User: How does a minibinder cover a site that mixes greasy side chains with polar backbone groups, which need hydrogen-bond partners once water is displaced? The target is an alpha/beta hydrolase from Bacteroidota, possibly just one domain of it.

Target sequence: MALTRCKTFFMVVALTIASPLFSQNNTKPLVFGNSEVFHSDILKEDRNINIYLPEEFNPADATKYPVIYILDGGVEEDFFHIAGIVRYNTQPWVERFPRSIVVGIENTNRRRDFTYSVPDLNFLEKEGFKKESFPQYGGSEKYISFLKNELQPYIEKKYKANNNRTIIGESLAGLMSTEILLKEPEMFNQYIIISPSMWWVVKNY

Starting binder: MEKEKIYASGGSKIILVGPDDEEEIKKKAEEFFIKLAQNPKDERTIVIVYEAKDPILSKKAKKIAKILFK

Backbone model:
């Protein structure tokens, strides 16, 4: 033990942490929607979902609203943009859009979830991708089942949604939206498919 | 391909939207997002927006339309 070398005096420096003083609290958060953690038994993971409700939404009301699902639905992605379009276009002086629920689904592993199974990734070199860019892929069947059997029923029960459903997807999410359209078309009434990643191997498309 | 092509059968339709300019893709997607919101509940409507200059994507979008109206 080198206890004989511990003769150094400790100087106690009193640190005064000055908290900012506000003479008044004149700010409030603008509340646009809510974020939820949804557990998926099918995907075996928790998913963050972002929810926008019509301004007049009242759970005691009998009114049921259509639902818009955004596959790239993070707050830094499309959620605020699309929900903003809905909010603006439902205002009394505009009236170009019916009052609607917007559901933004955040990604955990986008390239896994939005691609269907393929025998190999050899085609990626022609498309300018490395195989290492897709360390997981081909999980779309479980993702579709999650949407159909878990998320849609949950939203429709909790938020009194009607069965008028829209899906919006771009790029790989456009590929996913196209897969739903061709395999399970009844899941949605409207499909907005933007620049779908049809360079992913399409044997039957 | 023409900028807009419509395939319709019964209560369903698919609209292929191929602007020449990549910057127009998002503008067209928003335009049709608002237009489709005014559709009747019993109509399934699909809009595919893509760059018209992409010959592979143009061909595959037409194939999707033909599959739906077989």
């Amino acid at each position: 033990m080198a206890l004989t070398r511990c003769k150094t005096f400790f100087m106690v420096v009193a640190l005064t942490i000055a908290s900012p003083l506000f003479s008044q609290n004149n700010t409030k958060p603008l509340v646009f929607g809510n974020s939820e953690v949804f557990h998926s038994d099918i995907l075996k993971e928790d998913r963050n979902i972002n929810i926008y409700l019509p301004e007049e939404f009242n759970p005691a009301d009998a009114t049921k609203y259509p639902v818009i699902y955004i596959l790239d639905g993070g707050v830094e992605e499309d959620f605020f943009h699309i929900a903003g379009i809905v909010r603006y276009n439902t205002q009394p002086w505009v009236e170009r859009f019916p009052r609607s629920i917007v559901v933004g689904i955040e990604n955990t592993n986008r390239r896994r979830d939005f691609t269907y199974s393929v025998p190999d990734l050899n085609f990626l070199e022609k498309e300018g991708f490395k195989k290492e860019s897709f360390p997981q892929y081909g999980g779309s069947e479980k993702y579709i089942s999650f949407l159909k059997n878990e998320l849609q029923p949950y939203i429709e029960k909790k938020y009194k949604a009607n069965n008028n459903r829209t899906i919006i997807g771009e790029s790989l999410a456009g590929l996913m939206s196209t897969e739903i359209l061709l395999k399970e078309p009844e899941m949605f009434n409207q499909y907005i498919i933007i620049s779908p990643s049809m360079w992913w191997v399409v044997k039957n498309y | 391909m023409e900028k807009e092509k419509i395939y319709a059968s019964g209560g369903s339709k698919i609209i292929l939207v191929g602007p020449d300019d990549e910057e127009e893709i998002k503008k067209k997607a928003e335009e049709f997002f608002i237009k489709l919101a005014q559709n009747p509940k019993d109509e399934r409507t699909i809009v595919i927006v893509y760059e018209a200059k992409d010959p592979i994507l143009s061909k595959k979008a037409k194939k999707i339309a033909k599959i739906l109206f077989k």

Expert: The starting design pairs its third strand with the target backbone from Asn189 to Ser195. Its first helix lies against a hydrophobic patch around target Ile85, and its second reaches target Leu181 and Met198. All structures and changes in binding described here come from computation, not from measurement.

User: What happens with Ile46Trp and Ile67Ser in the binder?

Expert: The pair is predicted to impair binding severely. Trp46 still meets target Leu181 and Tyr191, but the binder shifts and loses contacts with target Phe97 and Pro98. Position 67 only grazes target Leu182 either way, so the bulky indole is the likelier cause.

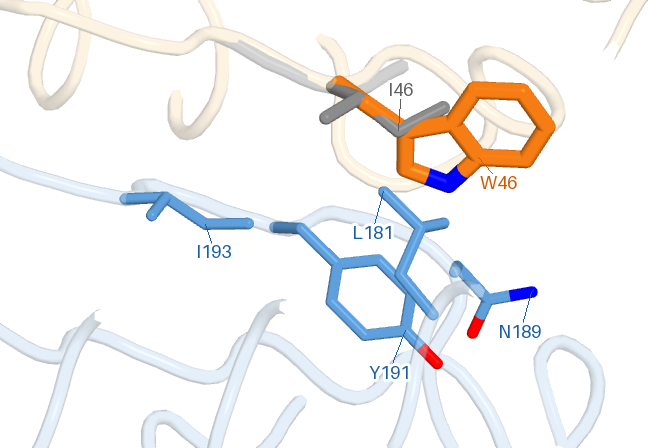
Ile46Trp beside target Leu181 and Tyr191, with the old side chain gray, the new one orange and target residues blue. Only one of the repeated predictions is pictured each time, with dashes for its possible hydrogen bonds; the text counts only contacts that most of the models share.

User: And Ile34Asp with Leu68Trp?

Expert: A large loss is predicted, and the variant cannot be placed reliably. In the parent, the best design so far, Ile34 rests on target Ile85 and Leu68 on target Leu181. Burying a charge or crowding the second helix could each be responsible.

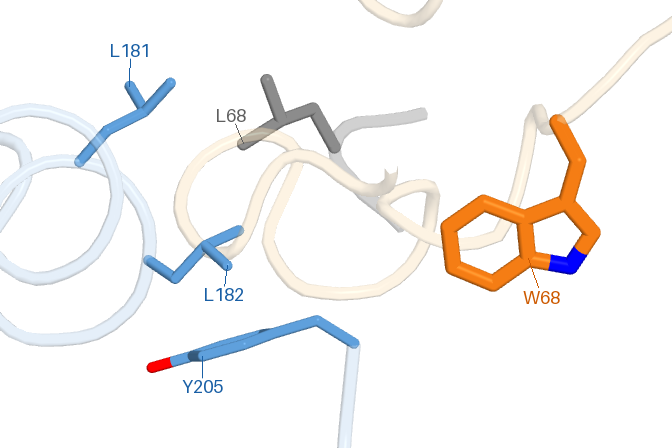
Leu68Trp laid onto the parent's pose, near target Leu181, Leu182 and Tyr205.

User: What about Ala37Gln and Val49Leu?

Expert: These are predicted to improve binding, and both carry forward into a new parent. Ala37 touches target Phe97 and Pro98, whereas the longer glutamine contacts target Ile68 and Phe97 and hydrogen-bonds to Thr166. Leu49 keeps the backbone bonds to target Ile193 and Ser195. Binder Ile34 also takes over target Phe97 from binder Phe33, and Leu36 gains target Ile192. The first helix may fit better, though neither substitution is tested alone.

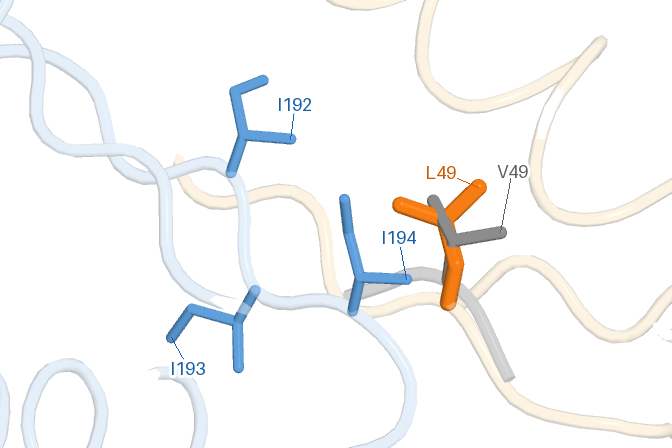
Val49Leu alongside target Ile192, Ile193 and Ile194.

User: How do Glu22Gln and Glu30Asp fare?

Expert: Predicted binding is essentially unchanged, so the parent stays. In the first helix, Asp30 keeps glutamate's contact with target Ile85 and adds a hydrogen bond to target His81, while Gln22 just brushes target Ser195. The new bond may merely replace one to water.

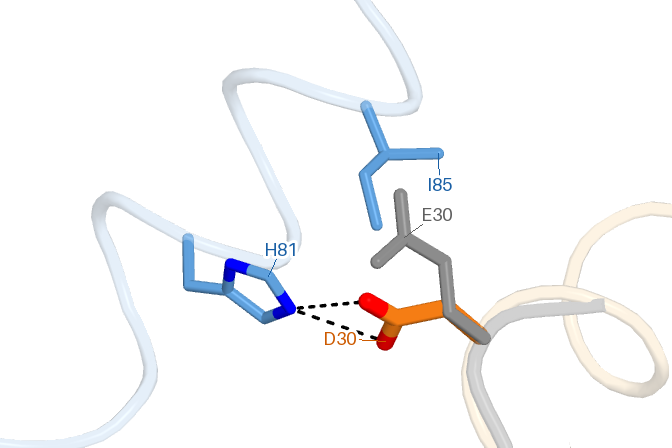
Glu30Asp with target His81 and Ile85.

User: Suppose Glu30Met comes with Ile46Ala?

Expert: That variant is expected to be a weaker binder. Met30 still touches target Ile85, and Ala46 still meets target Leu181 and Tyr191, but alanine probably fills that hydrophobic space less well. Binder Arg44 also loses its salt bridge to target Glu186.

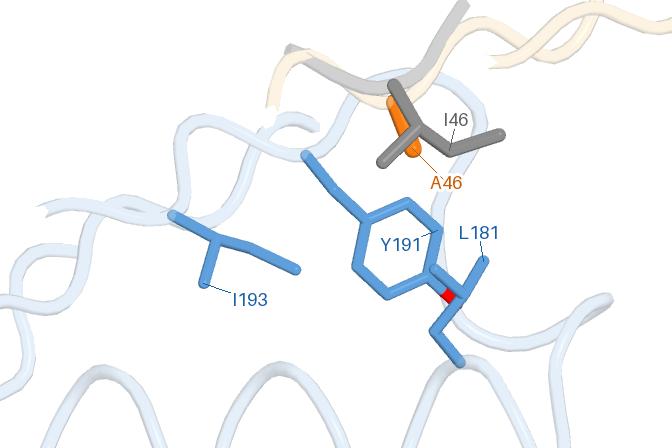
Ile46Ala facing target Leu181, Tyr191 and Ile193.

User: What do Lys26Asn and Gln37Tyr do?

Expert: They are computed to be strongly unfavorable. The short, neutral Asn26 gives up lysine's salt bridge to target Glu170. Tyr37 retains glutamine's partners and adds target Pro98, so the lost charge pair is the more visible explanation, although the ring may have its own cost.

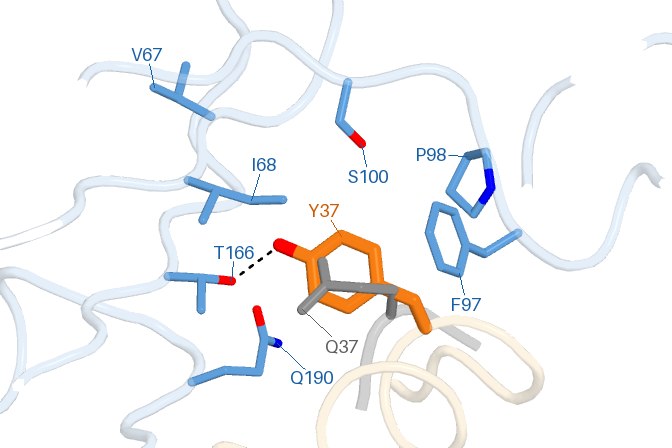
Gln37Tyr among target Ile68, Phe97, Pro98 and Thr166.

User: And Tyr50Ser plus Lys60Gln?

Expert: This is a predicted loss. Lys60, in the second helix, lies against target Met198 and hydrogen-bonds to its backbone. Gln60 makes no lasting contact, and binder Leu57 loses that methionine too. Position 50 hardly reaches the target in either form, suggesting that lysine's reach helps seat this helix.

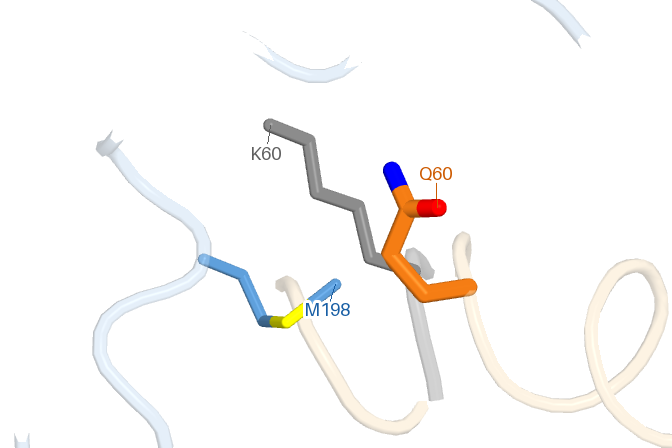
Lys60Gln near target Met198.

User: What follows from Val47Asn and Leu49Pro?

Expert: Binding is predicted to suffer greatly, with no dependable pose. In the parent, these positions pair with the backbone of target Tyr191, Ile193 and Ser195. Proline lacks an amide hydrogen and asparagine is a poor strand former, so the pairing plausibly fails.

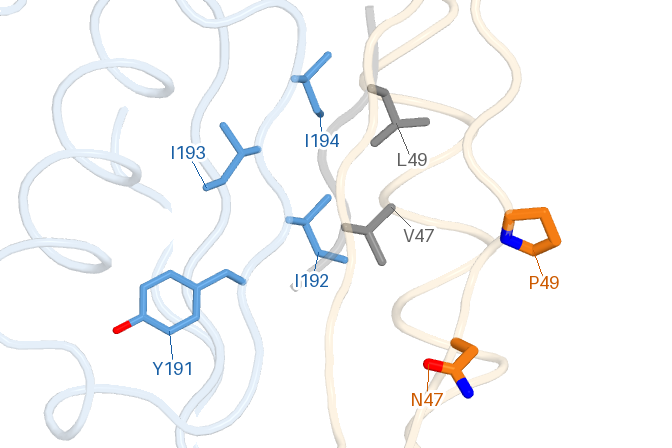
Val47Asn and Leu49Pro superimposed on the parent's pose, along target Tyr191 to Ile194.

User: How about Arg44Gly with Ile64Ala?

Expert: A much weaker binder is expected. Arg44, on the pairing strand, contacts target Pro185, Glu186, Asn189 and Tyr191, while glycine offers only a backbone bond to Asn189. Position 64 trades target Thr178 for Met198, and binder Leu57 loses target Ser195 and Pro196. Both truncations probably remove useful packing.

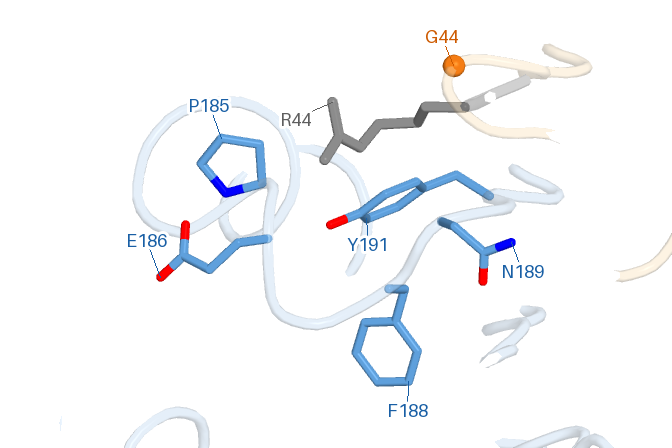
Arg44Gly with target Pro185, Glu186, Asn189 and Tyr191.

User: What of Ala29Asp and Tyr50His?

Expert: The prediction is a large loss, without a trustworthy placement. The parent's Ala29 sits against target Ile194, where a carboxylate would likely shed water without compensation. Tyr50 only skims target Ser195, but its replacement may contribute as well.

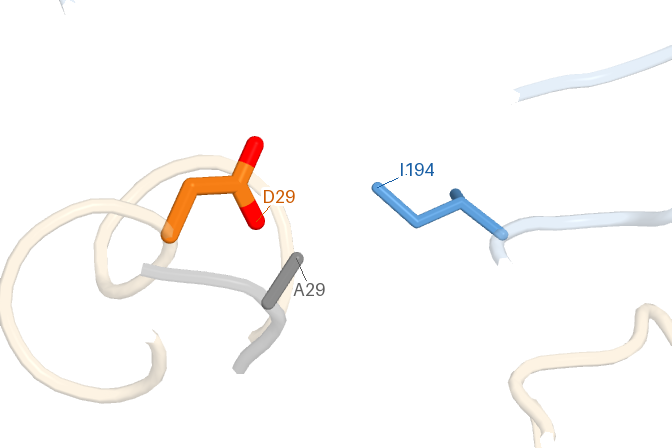
Ala29Asp overlaid on the parent's pose beside target Ile194.

User: And Phe33Tyr together with Leu68Trp?

Expert: They are predicted to impair binding sharply, and no clear pose emerges. The parent's Phe33 nestles among target Ile68, Ile82, Ile85, Val86 and Ile168, whose side chains offer a hydroxyl no partner. However, Leu68Trp, facing target Leu181 and Leu182, now appears in two large losses, so tyrosine cannot be singled out.

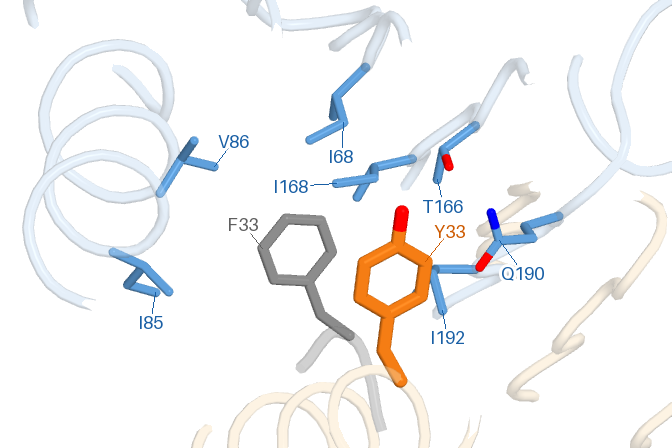
Phe33Tyr laid onto the parent's pose among target Ile68, Ile85, Val86 and Ile168.

User: What about Leu36Phe and Glu43Gln?

Expert: This combination is computed to be highly unfavorable. Phe36 meets target Gln190 and Ile192 just as leucine does, and loop position 43 still grazes target Asn189. The contacts do not explain the loss.

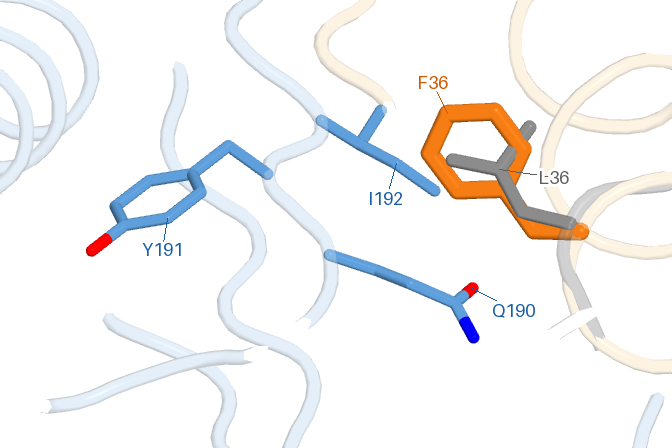
Leu36Phe next to target Gln190, Tyr191 and Ile192.

User: How do Ile46Leu and Val47Met compare with the parent?

Expert: The variant is expected to bind far more weakly, and its position is uncertain. In the parent, Ile46 covers target Leu181 and Tyr191, while Val47 pairs with target Tyr191 and Ile193. Both substitutions remove beta branching, which may help hold the strand extended.

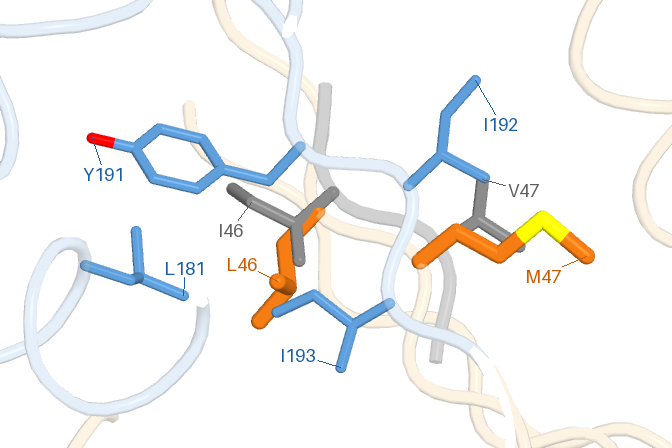
Ile46Leu and Val47Met with target Leu181, Tyr191, Ile192 and Ile193.

User: And Phe32Leu with Glu43Asp?

Expert: A large predicted loss results. Position 32 has no stable target contact before or after, and position 43 remains marginal at target Asn189. Binder Gln37 loses target Ile68 but bonds to target Gln190. These changes explain little, though Phe32 might support the binder's own fold.

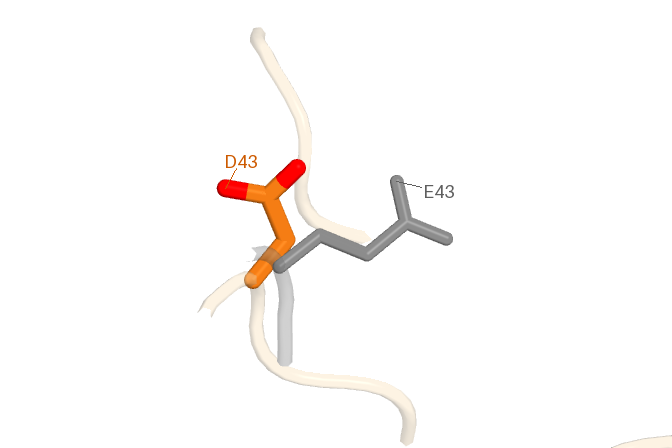
Glu43Asp, with no target residue near enough to draw.

User: What comes of Gln38Glu and Leu49Ile?

Expert: They are computed to be roughly neutral and are not kept. Position 38 exchanges a hydrogen bond to the backbone of target Arg96 for a salt bridge with that residue, perhaps an even trade. Ile49 preserves the backbone pairing with target Ile193 and Ser195.

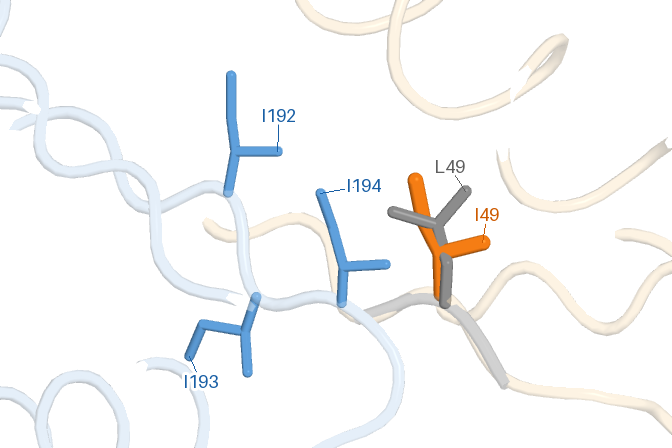
Leu49Ile beside target Ile192, Ile193 and Ile194.

User: What about Gly18Ala and Thr45Val?

Expert: This is a predicted gain, and the variant becomes the parent. Loop position 18 stays off the target, and Val45 keeps threonine's backbone bonds to target Asn189 and Tyr191. The contacts do not account for the gain, and binder Arg44 even loses its salt bridge to target Glu186. Alanine might stiffen the loop, or valine might steady the strand.

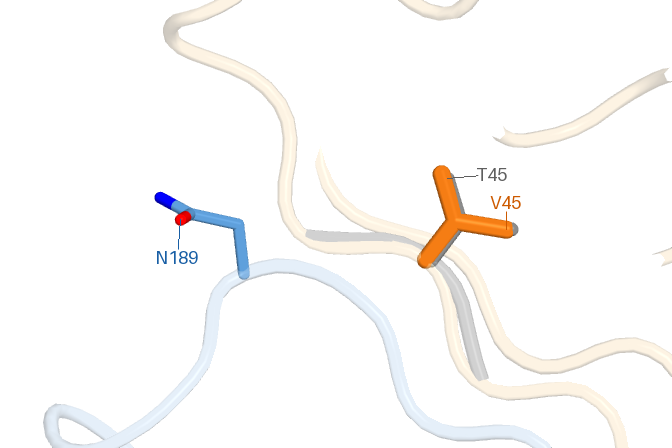
Thr45Val near target Asn189.

User: And Met1Gly with Glu30Asp on this parent?

Expert: No appreciable change in binding is predicted, so neither is retained. Position 1 makes no lasting target contact. Asp30 again adds a hydrogen bond to target His81 while keeping target Ile85, without evident benefit.

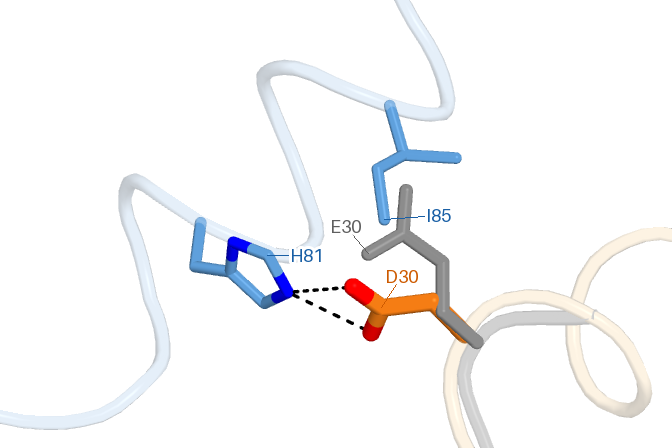
Glu30Asp next to target His81 and Ile85.

User: How do Phe33Trp and Ile34Asp fare?

Expert: They are predicted to impair binding heavily, leaving no credible pose. Tryptophan may overfill the aliphatic pocket that holds Phe33, while aspartate puts a charge where Ile34 covers target Ile85 and Phe97. Either could suffice.

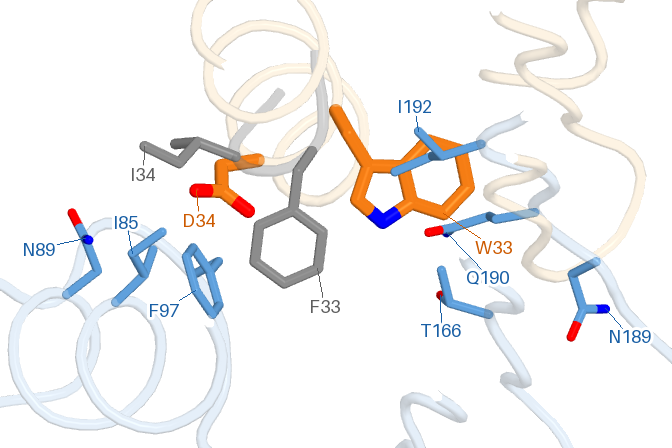
Phe33Trp and Ile34Asp placed on the parent's pose, near target Ile85, Phe97 and Ile192.

User: Which design comes out best, and what does this target want?

Expert: The best carries Gly18Ala, Ala37Gln, Thr45Val and Val49Leu. It is expected to be a much stronger binder than the start, and its interface is modelled with confidence.

Final binder: MEKEKIYASGGSKIILVAPDDEEEIKKKAEEFFIKLQQNPKDERVIVILYEAKDPILSKKAKKIAKILFK

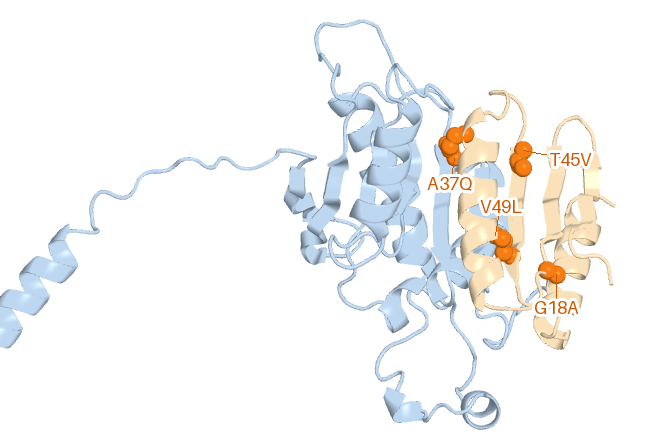
The final complex, with the target pale blue, the binder pale orange and side chains that differ from the start as orange spheres.

The predictions favor a regular strand whose positions 45, 47 and 49 pair with the target backbone. Valine suits the first two, and leucine or isoleucine the third. Binder Ile46 and Ile48 cover the adjoining hydrophobic surface, and Arg44 reaches the backbone around target Pro185.

On the first helix, they favor Phe33 in the aliphatic pocket, flanked by a small Ala29 and nonpolar Ile34 and Leu36. Gln37 supplies both packing and a hydrogen bond, to target Gln190 in the final model. On the second helix, Leu57 and Lys60 hold target Met198, and Leu68 covers target Leu181.

They disfavor carboxylates at 29 or 34, larger aromatics at 33, 36, 46 or 68, strand-disrupting residues at 47 or 49, and shorter, neutral replacements for Lys26, Arg44 or Lys60. New polar interactions at 30 or 38 bring no clear predicted benefit. Because the substitutions come in pairs, each single-position preference remains an inference.